# Side-chain changes in a minibinder against a YceI-like protein

The target was the lipid/polyisoprenoid-binding YceI-like domain-containing protein from Bacteroidota.

Target sequence: METILKSSKDNKIVKQNIKLVDGLFTPSDASDIVNSVLDVKINHHKLKRLSITEGNSKDLCEYDNGRITELIDAKLDAKSFFSDAKLKGKKLKIEGTISISIQD

Starting binder sequence: SELAEEQLLELLLRFARRRARRGASKEEIFEFLQGKMRRFFRDDDEDDDDSDRAFARQLRLFLRRLNEIFENEPPSERERRRRRRRQ

Computed backbone of the complex, before any changes:
């Protein structure tokens, strides 16, 4: 029951849920989906790092470097999980909802 | 991905135009920004053949666009750049 226009009486929308993925997948399909999402996030931080260092070549970019490391580690952890499921001939359930709220 | 590659190319061209306006030569800009491009593709996935192909494609596109920038440069900017290079 995650509908878009829940607050019509107040004439504004303060929260939105988007069901991004929900289903049963082969390990290969699950890998494609999860890696694609993680790669989008990694590339976002790489582009931010590039912009920051163009303005200041000495910036350590600790936040963006840290996020890139965390996301790459997540890909490695997921790879191990998907490989195990593939060897066992199992499918994987993936559930993901994006929750968006307006912040004052 | 194609979206990230488009964003990278646009960003590097923005940097290239800024550096050109500050007097950098085409060769200086290419050498410097090629390094930034290489790092973008080489992060922790160094052995990925798809990453190498994406880098080569992007490098060719960047050089083509960089040549266009300098071919369309106003004469006054070209003259100022020549003076700077002689110093």
């Amino acid at each position: 029951m995650e509908t878009i226009l829940k607050s019509s009486k107040d004439n504004k929308i303060v929260k939105q849920n988007i069901k991004l993925v929900d289903g049963l997948f082969t390990p290969s399909d699950a890998s494609d989906i999860v890696n694609s999402v993680l790669d989008v996030k990694i590339n976002h931080h790489k582009l931010k790092r590039l912009s920051i260092t163009e303005g200041n070549s000495k910036d350590l970019c600790e936040y963006d470097n840290g996020r890139i490391t965390e996301l790459i580690d997540a890909k490695l952890d997921a790879k191990s999980f998907f490989s195990d499921a593939k060897l066992k001939g199992k499918k994987l359930k993936i559930e993901g909802t994006i929750s968006i709220s307006i912040q004052d | 991905s194609e979206l990230a590659e488009e964003q990278l190319l646009e960003l590097l061209l923005r940097f290239a135009r800024r550096r050109a306006r500050r007097g950098a030569s085409k060769e200086e800009i290419f050498e410097f920004l090629q390094g930034k491009m290489r790092r973008f593709f080489r992060d922790d996935d160094e052995d990925d053949d798809d990453s190498d192909r994406a880098f080569a494609r992007q490098l060719r596109l960047f050089l083509r666009r960089l040549n266009e920038i300098f071919e369309n440069e106003p004469p006054s900017e070209r003259e100022r750049r020549r003076r700077r290079r002689r110093q």

All structures and binding changes below were computed for each variant rather than measured.

## Helix 1 and its surroundings

The first step made L8I in binder helix 1, where L8 lay against target L47. In silico, the change lowered affinity. I8 touched target L47 and L50, but binder D44 lost contact with target I72. Isoleucine branches close to the backbone and may have suited the helix less well. The starting design remained the parent, the best design so far and the basis for the next step.

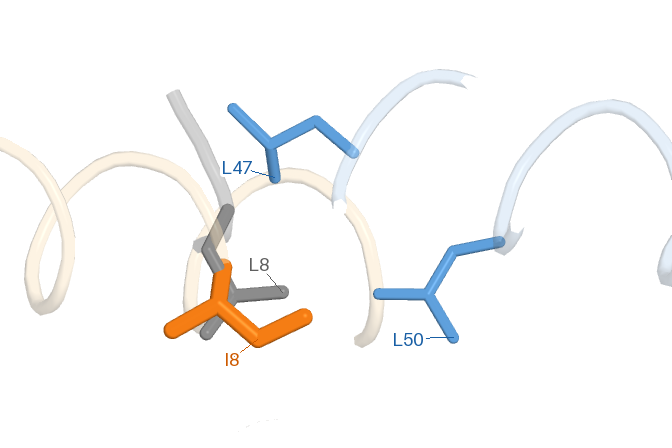
L8I beside target L47 and L50, with the old side chain in gray, the new one in orange and target residues in blue. Each close-up shows one of several predicted models, with close polar atoms joined by dashes; the discussion ignores those that don't recur across predictions.

R19Y replaced a helix 1 arginine that formed a salt bridge with target E54. It left the predicted hold on the target about as it was and was not kept. Y19 hydrogen-bonded to E54, perhaps compensating for the salt bridge, although binder K36 and D44 lost contacts.

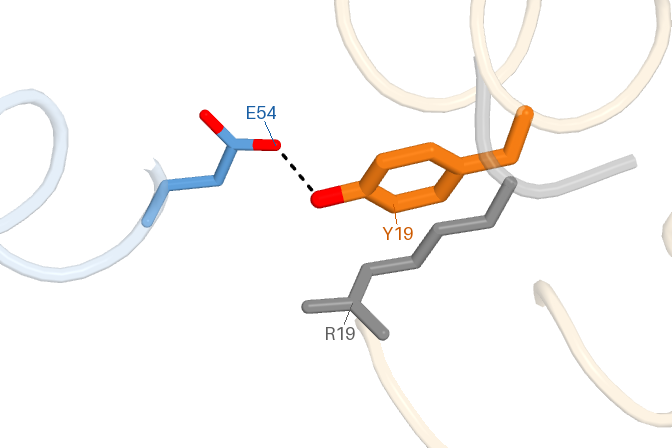
R19Y beside target E54.

S1F+L8A+F15M altered the binder's first residue, which grazed target N43, along with L8 on target L47 and F15 on target L50 and E54. Binding dropped sharply, per the model. No reliable bound arrangement emerged, so the cause was uncertain, though shrinking L8 and removing the F15 ring plausibly cost nonpolar packing.

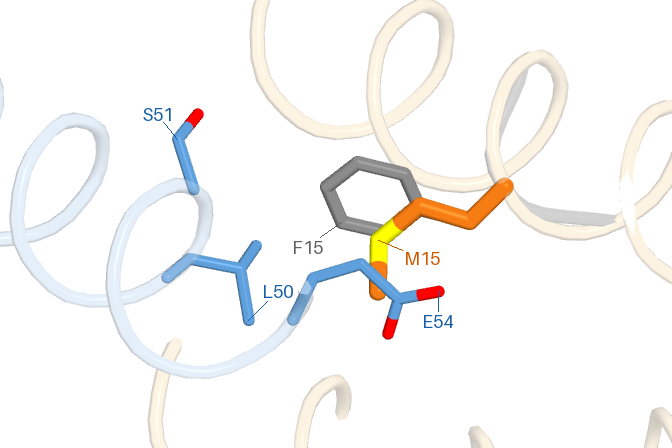
F15M laid onto the parent's pose, with target L50, S51 and E54.

S1P+A4S+F32L changed binder S1 and A4, both at target N43, and F32 in helix 2, which only brushed target E54. The variant was predicted to bind far worse. It could not be placed on the target with confidence, and no single change could be blamed.

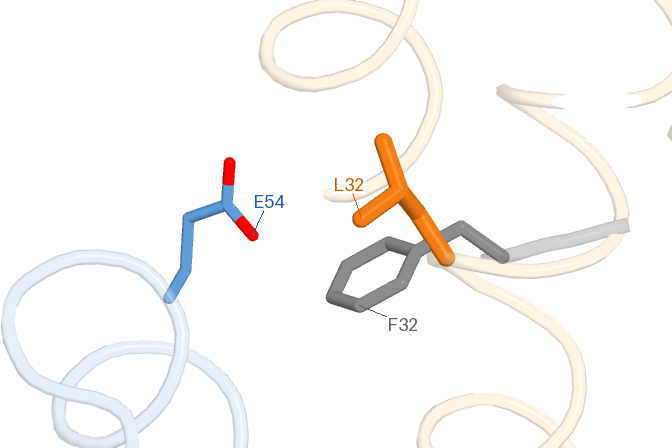
F32L laid onto the parent's pose, with target E54.

## The aromatic residues of helix 2

F40Y added a hydroxyl to a binder ring that rested on target N43, K46 and L47; the residue also had a backbone hydrogen bond with K46. With this change, predicted affinity rose, and the variant became the parent. Y40 kept the K46 and L47 contacts, reached target L50 and hydrogen-bonded to target N43, as binder Q7 now did too. Tyrosine probably suited this site by offering the asparagine a polar partner while preserving ring packing.

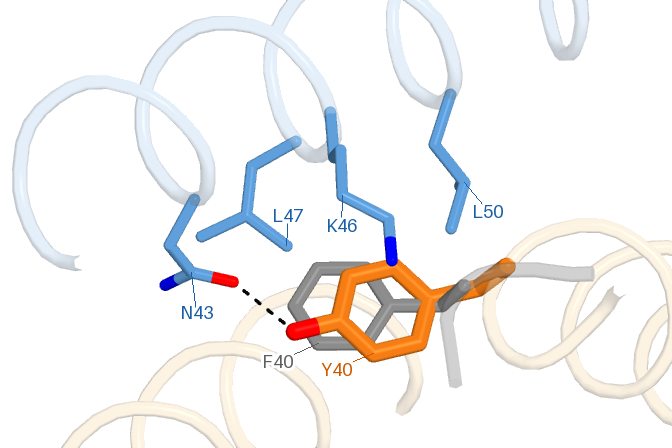
F40Y among target N43, K46, L47 and L50.

F32Y made the same substitution at a ring that now lay against target E54. When it was introduced into the parent, modelled binding held about steady, and it was not retained. Y32 hydrogen-bonded to E54, but binder R18 lost its salt bridge to that residue, so the effects may have cancelled.

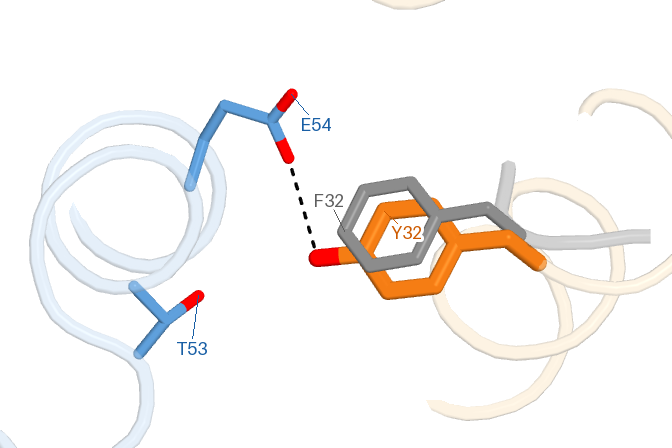
F32Y beside target T53 and E54.

## Contacts around target L47 and L50

L8S+F32K+D45E changed binder L8 on target L47, F32 on target E54, and the loop residue D45 at the edge of target I72. In silico, the combination lowered affinity greatly. No dependable complex was obtained. Replacing two nonpolar side chains with polar ones may have weakened the interface or the binder's fold.

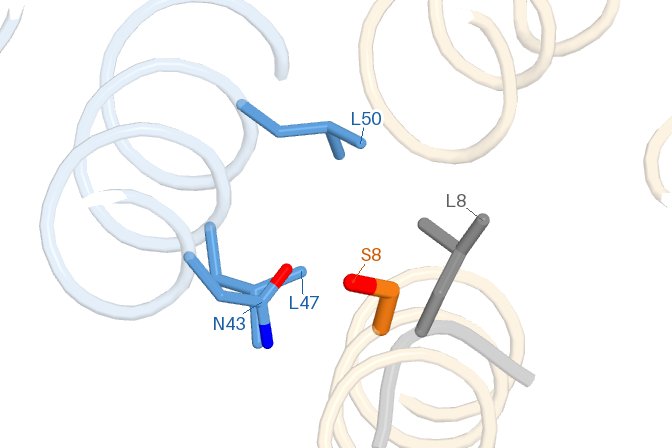
L8S laid onto the parent's pose, with target N43, L47 and L50.

L8R+L11F+L12I replaced three helix 1 leucines, the first two touching target L47 and the third target L50. It left the predicted hold much looser than the parent's. The binding geometry was unresolved, but a charge and two reshaped side chains probably fitted the target's leucines poorly.

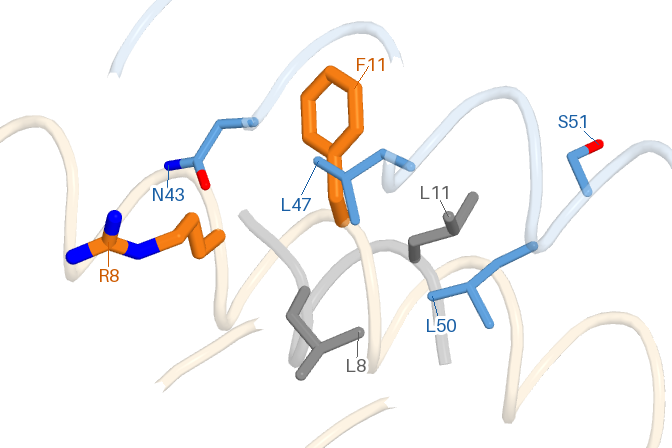
L8R and L11F with target N43, L47, L50 and S51.

L8W was tried alone at the leucine facing target L47; binding fell, per the model. W8 spread across target K46, L47 and L50, while binder Y40 lost L47 and binder R39 approached the like-charged target R49. Together with L8I, this suggested that leucine's shape mattered more here than wider contact.

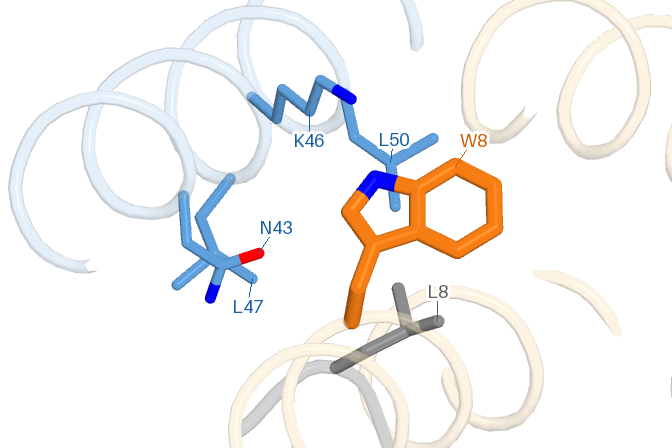
L8W among target N43, K46, L47 and L50.

## Contacts around target T53 and E54

F15Y+F32I+K36L changed binder F15, which covered target L50, S51 and E54, and F32, which also met E54. Binder K36 had touched target L50 and hydrogen-bonded to the target T53 backbone. The variant was expected to bind far worse. Leucine could not make that bond, but without a trustworthy complex the contacts could not explain the result.

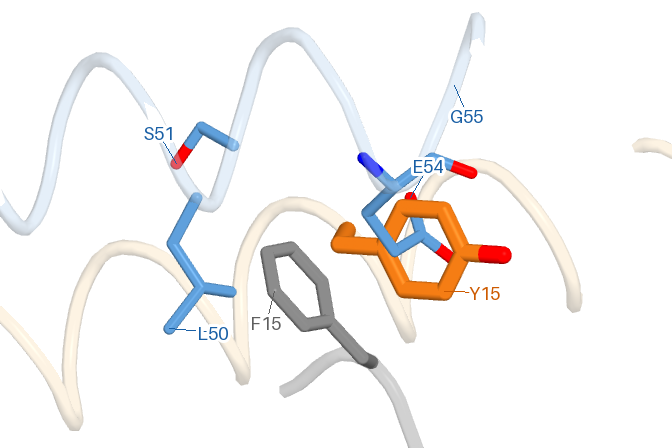
F15Y laid onto the parent's pose, with target L50, S51, E54 and G55.

L8I+R19Q+F32Y altered the binder leucine on target L47 and two partners of target E54, the salt-bridging R19 and the F32 ring. With these changes, computed affinity fell steeply, and the binder's placement became uncertain. Because F32Y alone had been neutral, L8I, R19Q or the combination was the likelier cause.

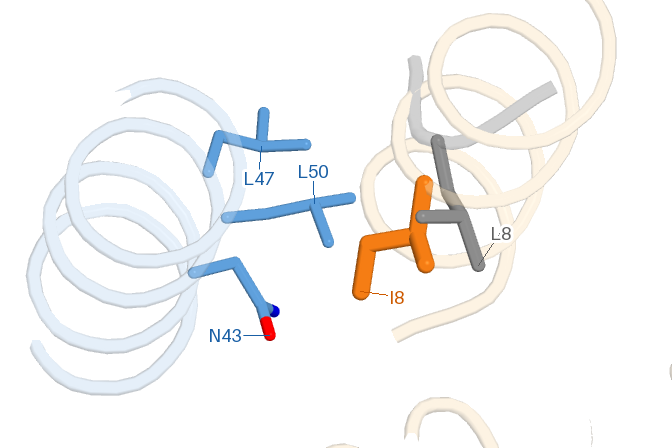
L8I with target N43, L47 and L50.

R19G removed the side chain that paired with target E54. When it was introduced into the parent, predicted binding declined severely. G19 made no stable target contact. Since tyrosine had been tolerated earlier, the position seemed to need a polar link to E54 more than a charge, though glycine may also have destabilized the helix.

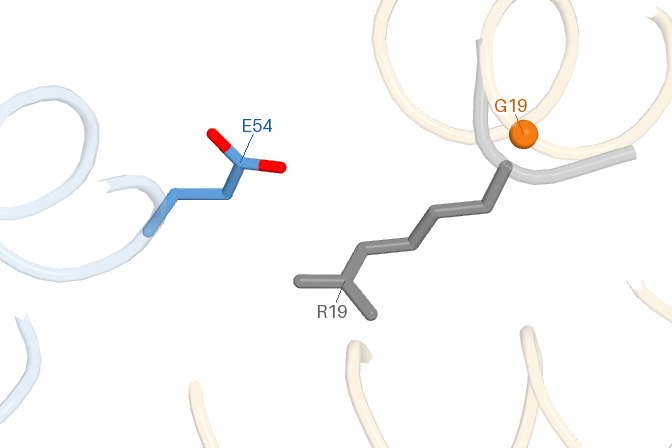
R19G beside target E54.

K36H replaced the helix 2 lysine that met target L50 and the T53 backbone. In silico, affinity was essentially unaltered, and the F40Y design remained the parent. H36 lay against target L50, T53 and E54 and hydrogen-bonded to E54, apparently trading one polar contact for a comparable one.

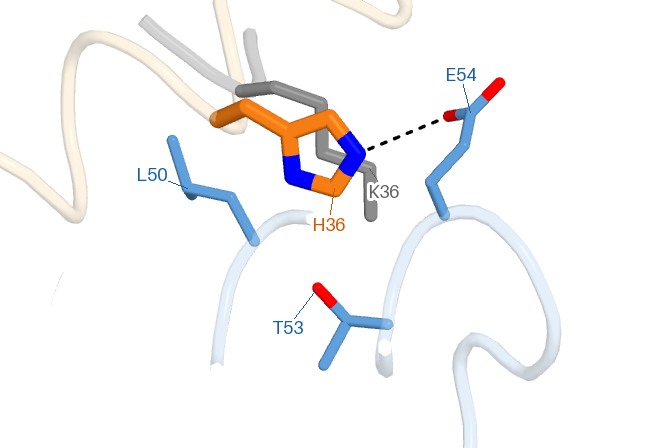
K36H with target L50, T53 and E54.

L33Y+K36Y+D45A changed that lysine again, along with binder L33, which had no consistent target contact, and D45, which grazed target I72. It left the predicted hold tighter, and all three changes were carried forward. Both tyrosines rested on target L50, with Y33 hydrogen-bonding to target E54 and Y36 to the target K46 backbone. Binder A45 made no stable contact, and Y40 lost target L47. The rings plausibly helped by combining packing with hydrogen bonds, but no variant separated the three changes.

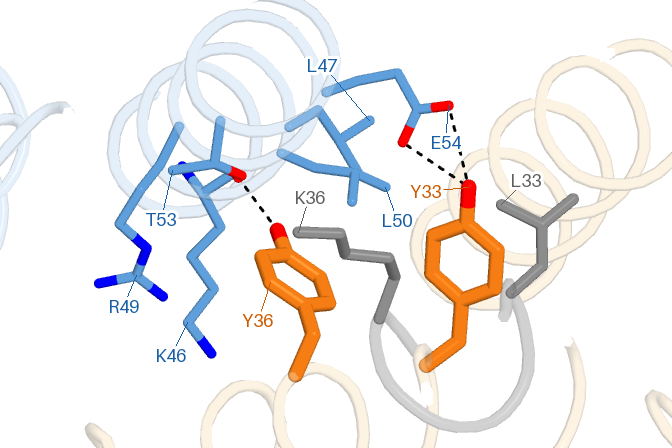
K36Y and L33Y with target K46, L47, R49, L50, T53 and E54.

## The end of helix 2 and the adjoining loop

D43E lengthened a binder side chain that touched target K46 and formed a salt bridge with target R49. Binding rose, per the model, and the variant became the parent. E43 kept the salt bridge and lay against target I68 instead of K46. The extra methylene probably let it reach nonpolar surface while maintaining the charge pair.

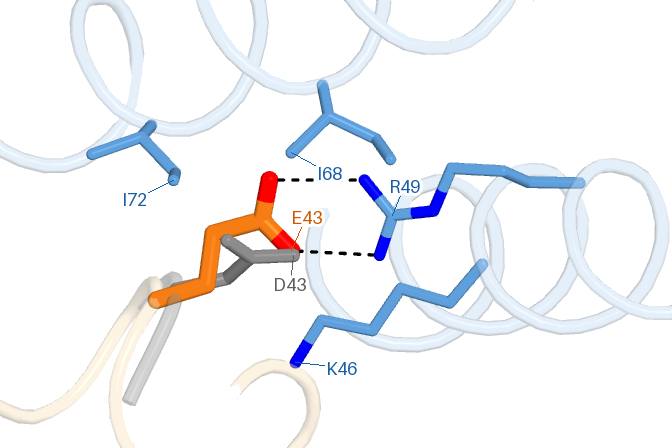
D43E with target K46, R49, I68 and I72.

L11S+Y33R+D44Q changed binder L11 on target L47 and L50, and Y33 on target L50 and E54. Binder D44 had paired with target K46 and touched I72, close to the like-charged target D39. The variant was predicted to bind far worse. R33 formed a salt bridge with target E54, and Q44 hydrogen-bonded to target D39 and K46 while touching I42 and I72. However, S11 scarcely reached the target leucines, and the Y33 packing on L50 was gone. The new polar contacts apparently could not offset those losses, although the changes were not tested separately.

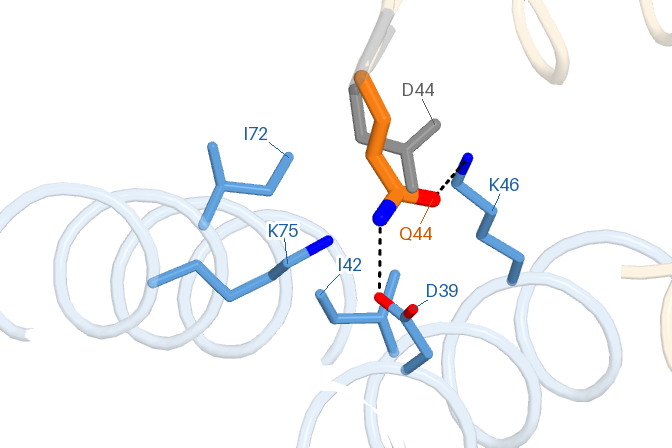
D44Q with target D39, I42, K46, I72 and K75.

## The whole interface

The best design was L33Y+K36Y+F40Y+D43E+D45A, which was predicted to bind far better than the starting design.

Final binder sequence: SELAEEQLLELLLRFARRRARRGASKEEIFEFYQGYMRRYFREDAEDDDDSDRAFARQLRLFLRRLNEIFENEPPSERERRRRRRRQ

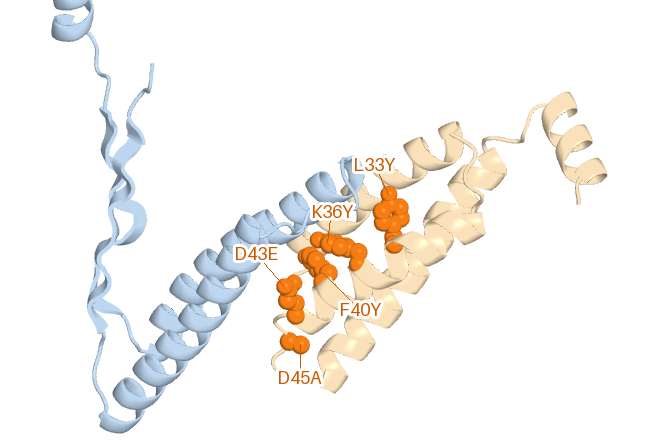
The final complex, with the target in pale blue, the binder in pale orange and side chains that differ from the start as orange spheres.

The predictions favored nonpolar cover for target L47 and L50, supplied by binder L8, L11, L12 and F15. On helix 2, they favored tyrosines that both packed and hydrogen-bonded: Y40 to target N43 and, as part of a combined change, Y33 to target E54 and Y36 to the target K46 backbone. Around this core, they favored a long polar side chain at binder position 19 to reach target E54, and glutamate at binder position 43 for target R49 and I68, with binder D44 pairing with target K46.

The predictions argued against isoleucine or tryptophan at binder position 8, glycine at position 19, and combinations that put small or polar residues in place of the helix 1 leucines. Additional hydrogen bonds to target E54 brought no predicted gain where they merely replaced existing polar contacts.